A nanobody against a Bacillota flavodoxin-like domain-containing protein

The nanobody covers a surface formed by a helix, a neighbouring strand and the loop between them. Its target is a flavodoxin-like domain-containing protein from Bacillota, of which the sequence here may be one domain. All structures are computed, and every outcome reflects a predicted interface score rather than a measured affinity.

Target: MRVLIMHSGEGKIADLAQSLQRSFEKEGSRADLVSAAEGSTPISSAPYDLVCLLSSFSGLFKPKVPVEIDNILKRCTRLEGKKGAAFVPAKLGSTKALRLLMSLMERQGMIVDYFSTLSSPADAQSAAQRLASTAR

Starting nanobody: QVQLQESGGGLVQAGGSLRLSCAASGSISSGYLMGWYRQAPGKQREFVAISYRRSSMYAGSVKGRFTISRDNAKNTVYLQMNSLEPEDTAVYYCNVLTEDAEYWGQGTQVTVSA

Here is the predicted structure of the unmutated complex.
């Protein structure tokens, strides 16, 4: 399958996004990375079967994601009906951050059926294996 | 407004199983994130499991032993707890997180004896 991986761009998040890309490729998929911190050109999701969104967050009780995440979702076209997966780092507040991130994706009309925290390349491999197996 | 009622707690020997239930008062949407947290005496409340639509996520300490499931028609979320250990002893709280609000149950005590 073809996978688009969008991420908030910070060091650890970018590293985890690269691990996720490599993991999808190991499973026989093609994955493109896009940093939300870079560029302003519209992005078409039409060529992709799955759109993954990896974001950092701040705050504990009312978490916030970087504004670049909301902006990249608005720059991305053809998201209505698109299959999505949401990821944040594993730390205190992750469940509320995941709910926020999934809500932002769903406001674009996406169908978000997968979510997880990511802390390591092993977590990224597990997610890619699960997502690749459900695409068949 | 959502009100949550847990049940199914109790005393069980190590290696045993329990099934917790949480009934919600009112319609739960597939867009509600539903889950379980636990708090042992003298410790902070910790994440156990959450369910959203057809997906779930687990704390590492319970992965492979606990299973969350939901029945939206019955407004109920379940936690099947297998291979229980004394370290699983805690008050277990049901949690519902919507886009705008967070709801907690009163808790149900789970005690795992050696």
């Amino acid at each position: 399958m073809r996978v688009l991986i969008m991420h908030s761009g910070e060091g650890k998040i970018a590293d985890l996004a690269q691990s996720l890309q490599r993991s999808f490729e190991k499973e026989g998929s093609r994955a493109d990375l896009v940093s939300a911190a870079e560029g302003s050109t519209p992005i078409s999701s039409a060529p992709y079967d799955l759109v993954c969104l990896l974001s950092s967050f701040s705050g504990l009780f009312k978490p916030k994601v970087p504004v670049e995440i909301d902006n990249i979702l608005k720059r991305c076209t053809r998201l209505e009906g698109k299959k999505g997966a949401a990821f944040v780092p594993a730390k205190l507040g992750s469940t509320k951050a995941l709910r926020l991130l999934m809500s932002l994706m769903e406001r674009q009309g996406m169908i978000v059926d997968y979510f997880s925290t990511l802390s390591s390349p092993a977590d990224a491999q597990s997610a890619a294996q699960r997502l690749a197996s459900t695409a068949r | 407004q959502v009100q949550l009622q847990e049940s199914g707690g109790g005393l069980v020997q190590a290696g045993g199983s329990l099934r917790l239930s949480c009934a919600a008062s009112g319609s739960i949407s597939s867009g509600y994130l539903m889950g379980w947290y636990r708090q042992a005496p003298g410790k902070q409340r910790e994440f156990v499991a959450i369910s959203y639509r057809r997906s779930s996520m687990y704390a590492g300490s319970v992965k492979g032993r606990f299973t969350i499931s939901r029945d939206n028609a019955k407004n109920t979320v379940y936690l099947q707890m297998n291979s229980l250990e004394p370290e699983d002893t805690a008050v277990y709280y049901c949690n519902v997180l919507t886009e705008d609000a967070e709801y907690w149950g009163q808790g149900t005590q789970v005690t795992v004896s050696a």

Numbering is sequential along each chain and follows no antibody scheme. The target's helix presents T95, K96, L98, R99, M102, S103, E106 and R107, its loop V112 and D113, and its strand Y114 through T117. Hydrophobic L98, M102 and F115 thus lie among charged neighbours. Initially, the binder's CDR1 and CDR3 meet the helix, while CDR2 spans helix, loop and strand. All substitutions are in the binder.

1. With I50->F in CDR2, the mutant scores below the starting design. The isoleucine rests against target T95 and F115, whereas the mutant cannot be placed reliably. A rigid aromatic ring may be too bulky for this space.

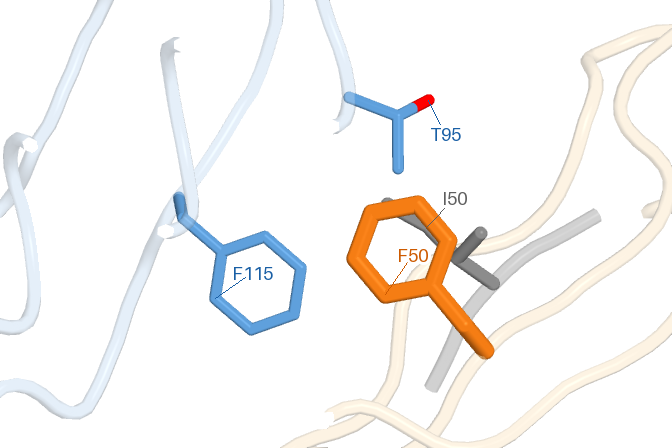
I50->F beside target T95 and F115, with the old side chain in gray, the new one in orange and target residues in blue. Only one of the repeated predictions is pictured each time, with dashes for its possible hydrogen bonds; the text goes by what most predictions agree on, which may be fewer bonds.

2. G31->D and L33->A, both in CDR1, make predicted affinity fall sharply. In the starting design, the G31 backbone hydrogen-bonds to target R99, and L33 lies against the same arginine. The mutant's pose is uncertain. Alanine offers less hydrophobic surface and aspartate may alter the loop's shape, but their effects cannot be separated.

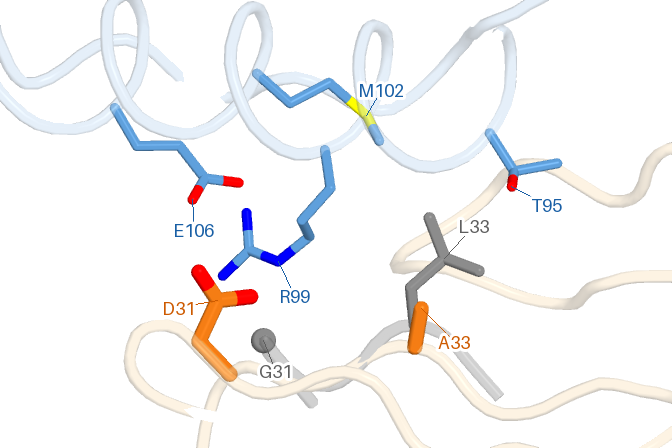
L33->A and G31->D, superimposed on the earlier design's pose, with target T95, R99, M102 and E106.

3. The mutant combining G31->E with L97->Q in CDR3 ranks far worse than the start. Binder L97 normally contacts target K96 and R99, whose long carbon stems can suit a hydrophobic partner despite their charged tips. No dependable pose emerges, so weaker packing there and a disturbed G31 hydrogen bond are both only possibilities.

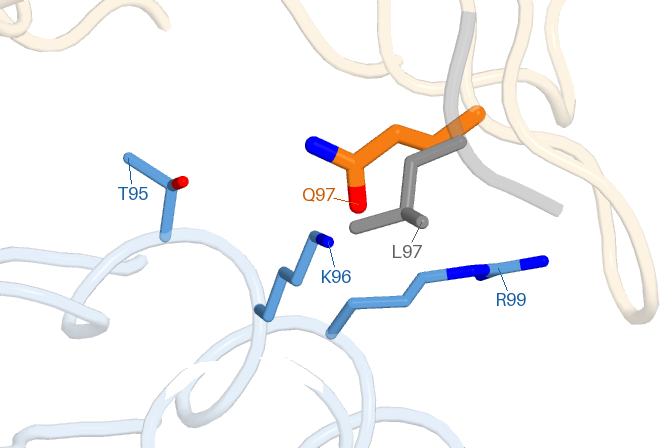
L97->Q with target T95, K96 and R99.

4. Predicted affinity rises greatly with L33->F in CDR1 and D100->T in CDR3. Where leucine reaches only target R99, phenylalanine also meets T95, L98, M102 and F115, bridging helix and strand. Binder position 100 makes no lasting target contact before or after, so the ring is the likelier cause, although this pair does not isolate it. The mutant becomes the current lead, carrying both substitutions forward.

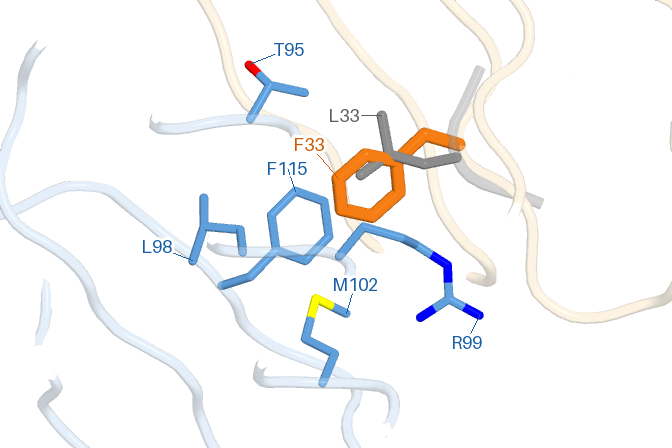
L33->F with target T95, L98, R99, M102 and F115.

5. Y52->S in CDR2 and T98->Y in CDR3 give a mutant far inferior to the current lead by the score. Binder Y52 covers target M102 and F115 and hydrogen-bonds to E106, while binder T98 only grazes target R99. Serine is probably too short to replace tyrosine, but without a trustworthy pose, the added bulk at 98 remains another explanation.

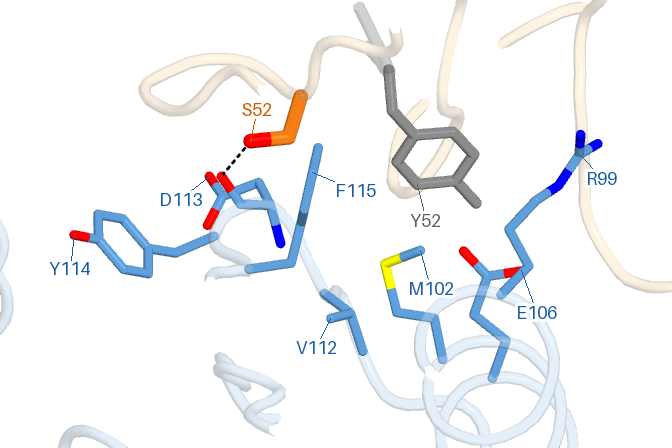
Y52->S with target R99, M102, E106 and V112 through F115.

6. Together, I50->L and L97->E score far below the current lead. There, I50 touches target F115, and L97 lies along target T95, K96 and R99. Glutamate might seem a match for those basic residues, yet the model settles on no clear arrangement. Lost hydrophobic contact at 97 or altered branching at 50 could be responsible.

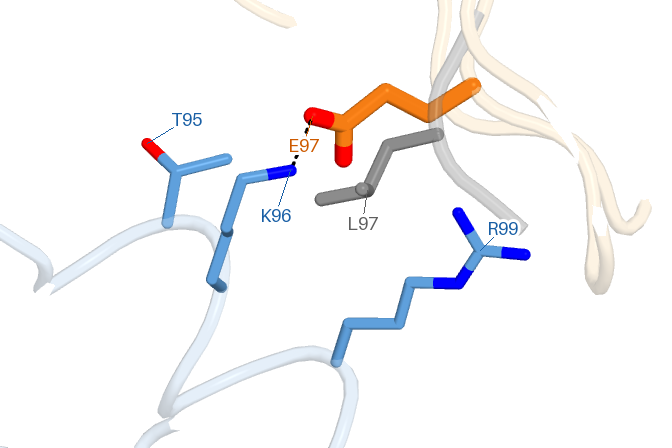
L97->E with target T95, K96 and R99.

7. With F33->S alone, predicted affinity decreases steeply. The mutant has no reliable placement, but a small polar serine is unlikely to fill the space among target T95, L98, R99, M102 and F115. Because binder T100 is still present, this result shows how much the current lead depends on F33.

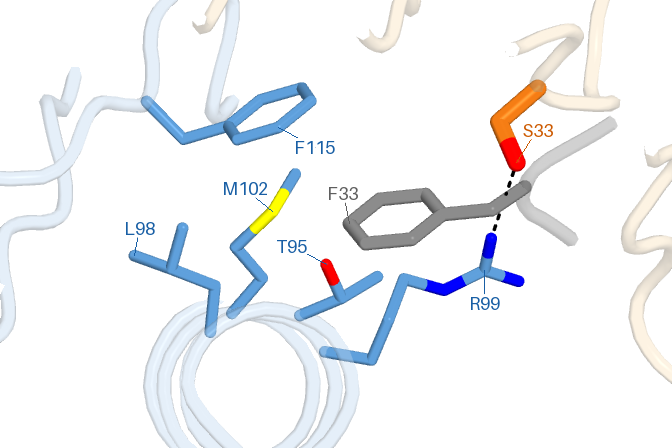
F33->S with target T95, L98, R99, M102 and F115.

8. Y52->I ranks worse than the current lead. Isoleucine preserves contact with target M102 and F115 but cannot form tyrosine's hydrogen bond to E106. A new hydrogen bond from binder R53 to the target's V112 backbone does not make up the difference, suggesting that a polar partner for E106 matters here.

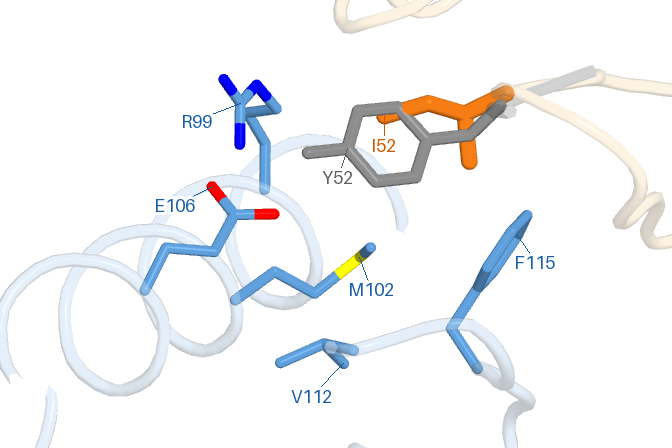
Y52->I with target R99, M102, E106, V112 and F115.

9. Pairing M57->T in CDR2 with L97->Q, the mutant scores far below the current lead. The flexible methionine stretches across target L98, F115 and S116, a span threonine probably cannot match. Glutamine meanwhile puts a polar group where leucine meets the helix. The resulting pose is too uncertain to show which matters more.

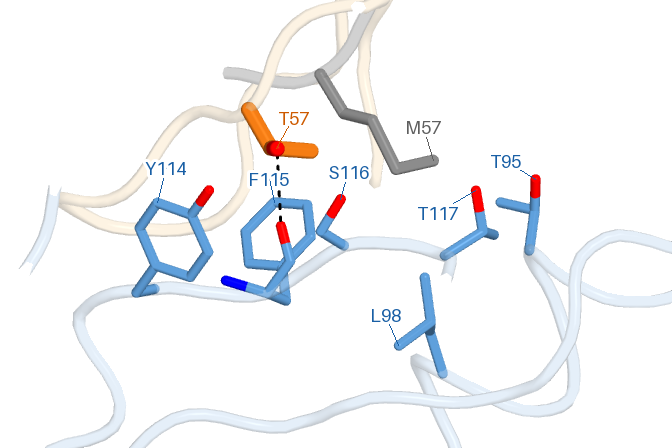
M57->T with target T95, L98 and Y114 through T117.

10. S55->N in CDR2 leaves predicted affinity essentially unchanged. Serine hydrogen-bonds to the target's D113 backbone and touches F115. Asparagine gives up that bond, keeps F115 and adds contact with Y114, apparently an even exchange. The current lead retains serine.

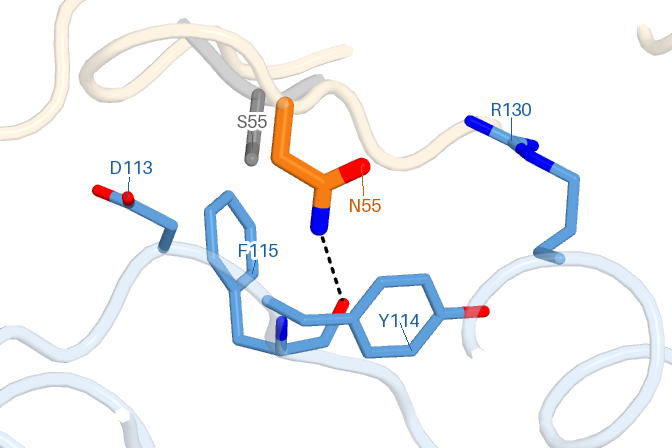
S55->N with target D113, Y114, F115 and R130.

11. By the score, F33->W is far inferior to the current lead. Tryptophan is also aromatic, but the mutant yields no convincing pose. The space that phenylalanine occupies between the target's helix and F115 probably cannot accommodate the larger double ring.

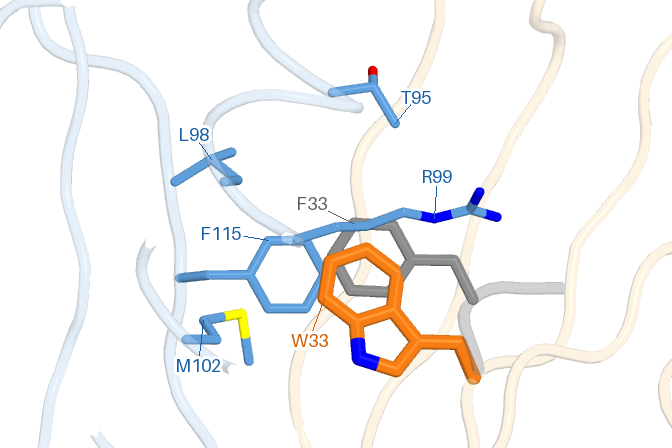
F33->W with target T95, L98, R99, M102 and F115.

12. Predicted affinity increases with E99->V in CDR3. Glutamate forms a salt bridge with target R107 and a hydrogen bond with S103. Valine loses both and sits against target R99 and S103. Compact nonpolar contact may be worth more here than polar bonds that must compete with water. This mutant becomes the current lead.

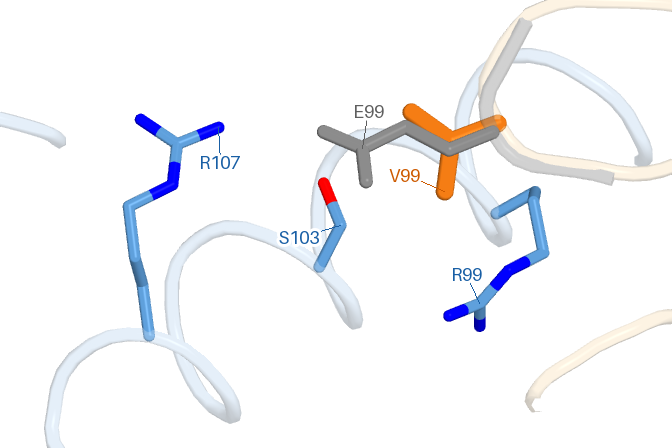
E99->V with target R99, S103 and R107.

13. The adjacent substitutions L97->E and T98->D rank worse than the current lead. D98 gains a salt bridge to target R99, but E97 only brushes target T95 and K96, where leucine lay against K96 and R99. Binder F33 also loses target L98, and binder V99 loses target S103. The new charge pair seems not to repay the lost packing.

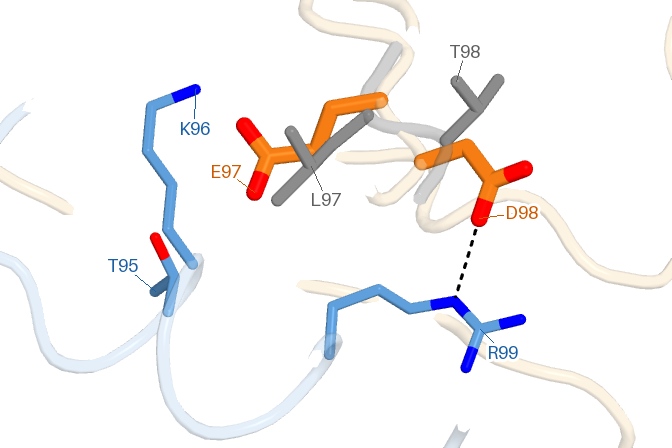
L97->E and T98->D with target T95, K96 and R99.

14. With F33->L and Y52->K, predicted affinity falls a long way. Leucine keeps target R99, M102 and F115 but misses L98. Lysine retains M102 and F115, forms a salt bridge with E106 and hydrogen-bonds to the V112 backbone. Elsewhere, binder E102 pairs with target R99, but binder G31, Y37 and M57 lose their respective links to target R99, T95 and S116. The added polar contacts apparently cannot offset a poorer overall fit.

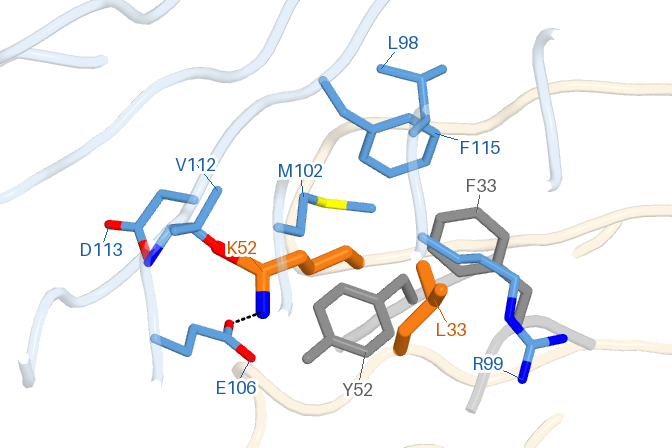
Y52->K and F33->L with target L98, R99, M102, E106, V112 and F115.

15. F33->L combined with S55->E scores far below the current lead. Leucine now touches only target R99, giving up L98, M102 and F115. E55 trades serine's hydrogen bond to the target's D113 backbone for contact with Y114 and a salt bridge to R130. Target T95 gains binder L97 as a neighbour but loses binder F47. F33->L, shared with the previous mutant, is the likelier cause, though it is not isolated in either.

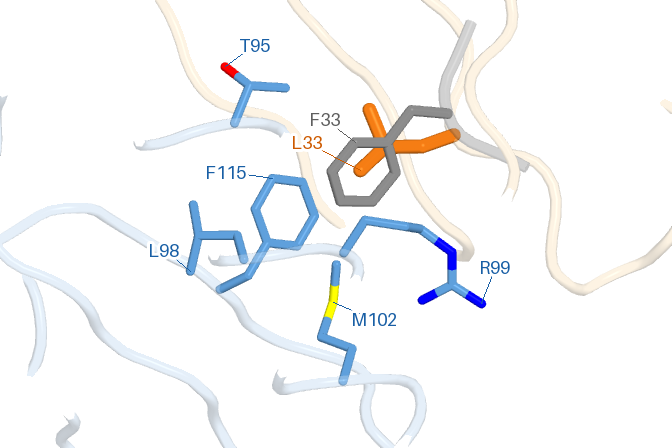
F33->L with target T95, L98, R99, M102 and F115.

16. S30->G in CDR1 with Y52->Q ranks better than the current lead. Glutamine loses tyrosine's contact with target M102 but keeps F115, and its amide, both donor and acceptor, hydrogen-bonds to E106 and R99. Binder I50 gains target T95, binder V99 shifts from target R99 to L100, and the G31 backbone bond disappears. Glutamine's paired bonds plausibly explain the gain, although position 30, without steady target contact itself, could act through loop flexibility. Both substitutions are kept.

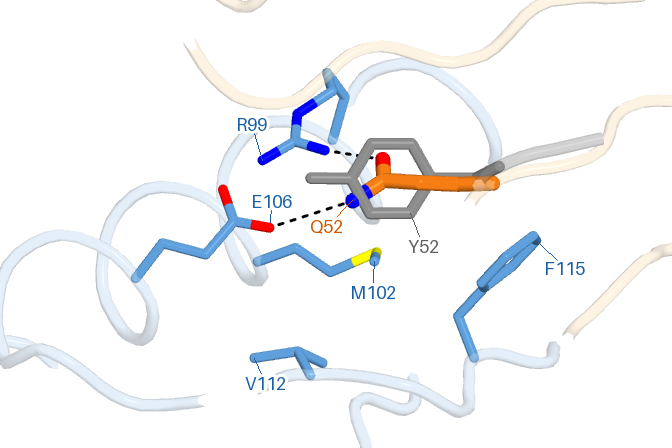
Y52->Q with target R99, M102, E106, V112 and F115.

The best design overall carries S30->G, L33->F, Y52->Q, E99->V and D100->T. It scores far above the start, and its interface is predicted with confidence.

Final nanobody: QVQLQESGGGLVQAGGSLRLSCAASGSISGGYFMGWYRQAPGKQREFVAISQRRSSMYAGSVKGRFTISRDNAKNTVYLQMNSLEPEDTAVYYCNVLTVTAEYWGQGTQVTVSA

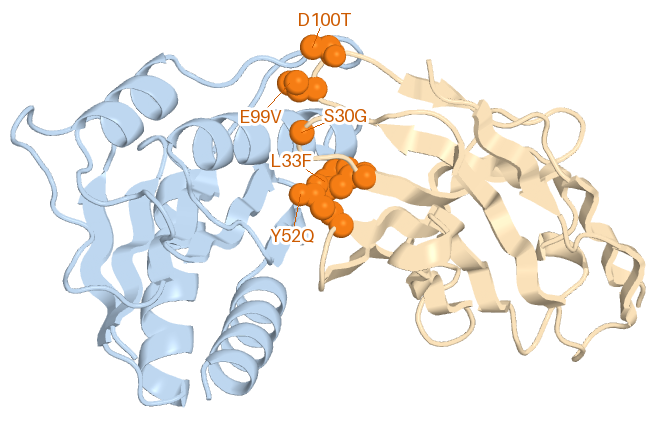
The whole final complex, with the target in pale blue, the binder in pale orange and side chains that differ from the start as orange spheres.

Against this target, the predictions favor a closely fitted hydrophobic centre over the helix and F115. The clearest preference is phenylalanine at binder position 33, where serine, tryptophan and mutants returning to leucine all rank far worse. Binder I50 and M57 extend that centre, and phenylalanine at 50 is disfavored. Along the helix, the predictions favor aliphatic side chains in CDR3, namely valine at 99 and leucine at 97, although the evidence for L97, like that for M57, comes only from paired substitutions.

Around this centre, the predictions favor a neutral side chain at binder position 52 that can hydrogen-bond to target E106, with glutamine also reaching R99. Position 55 accepts serine or asparagine. The final model has salt bridges from binder R53 and R54 to target D113 and from binder E102 to target K96, and it places binder R54 near the like charge of target K83, but no mutant tests these positions. The main thing to avoid is giving up hydrophobic fit for extra charge pairs, since mutants that gain a salt bridge while losing packing at 33 or 97 all have lower predicted affinity.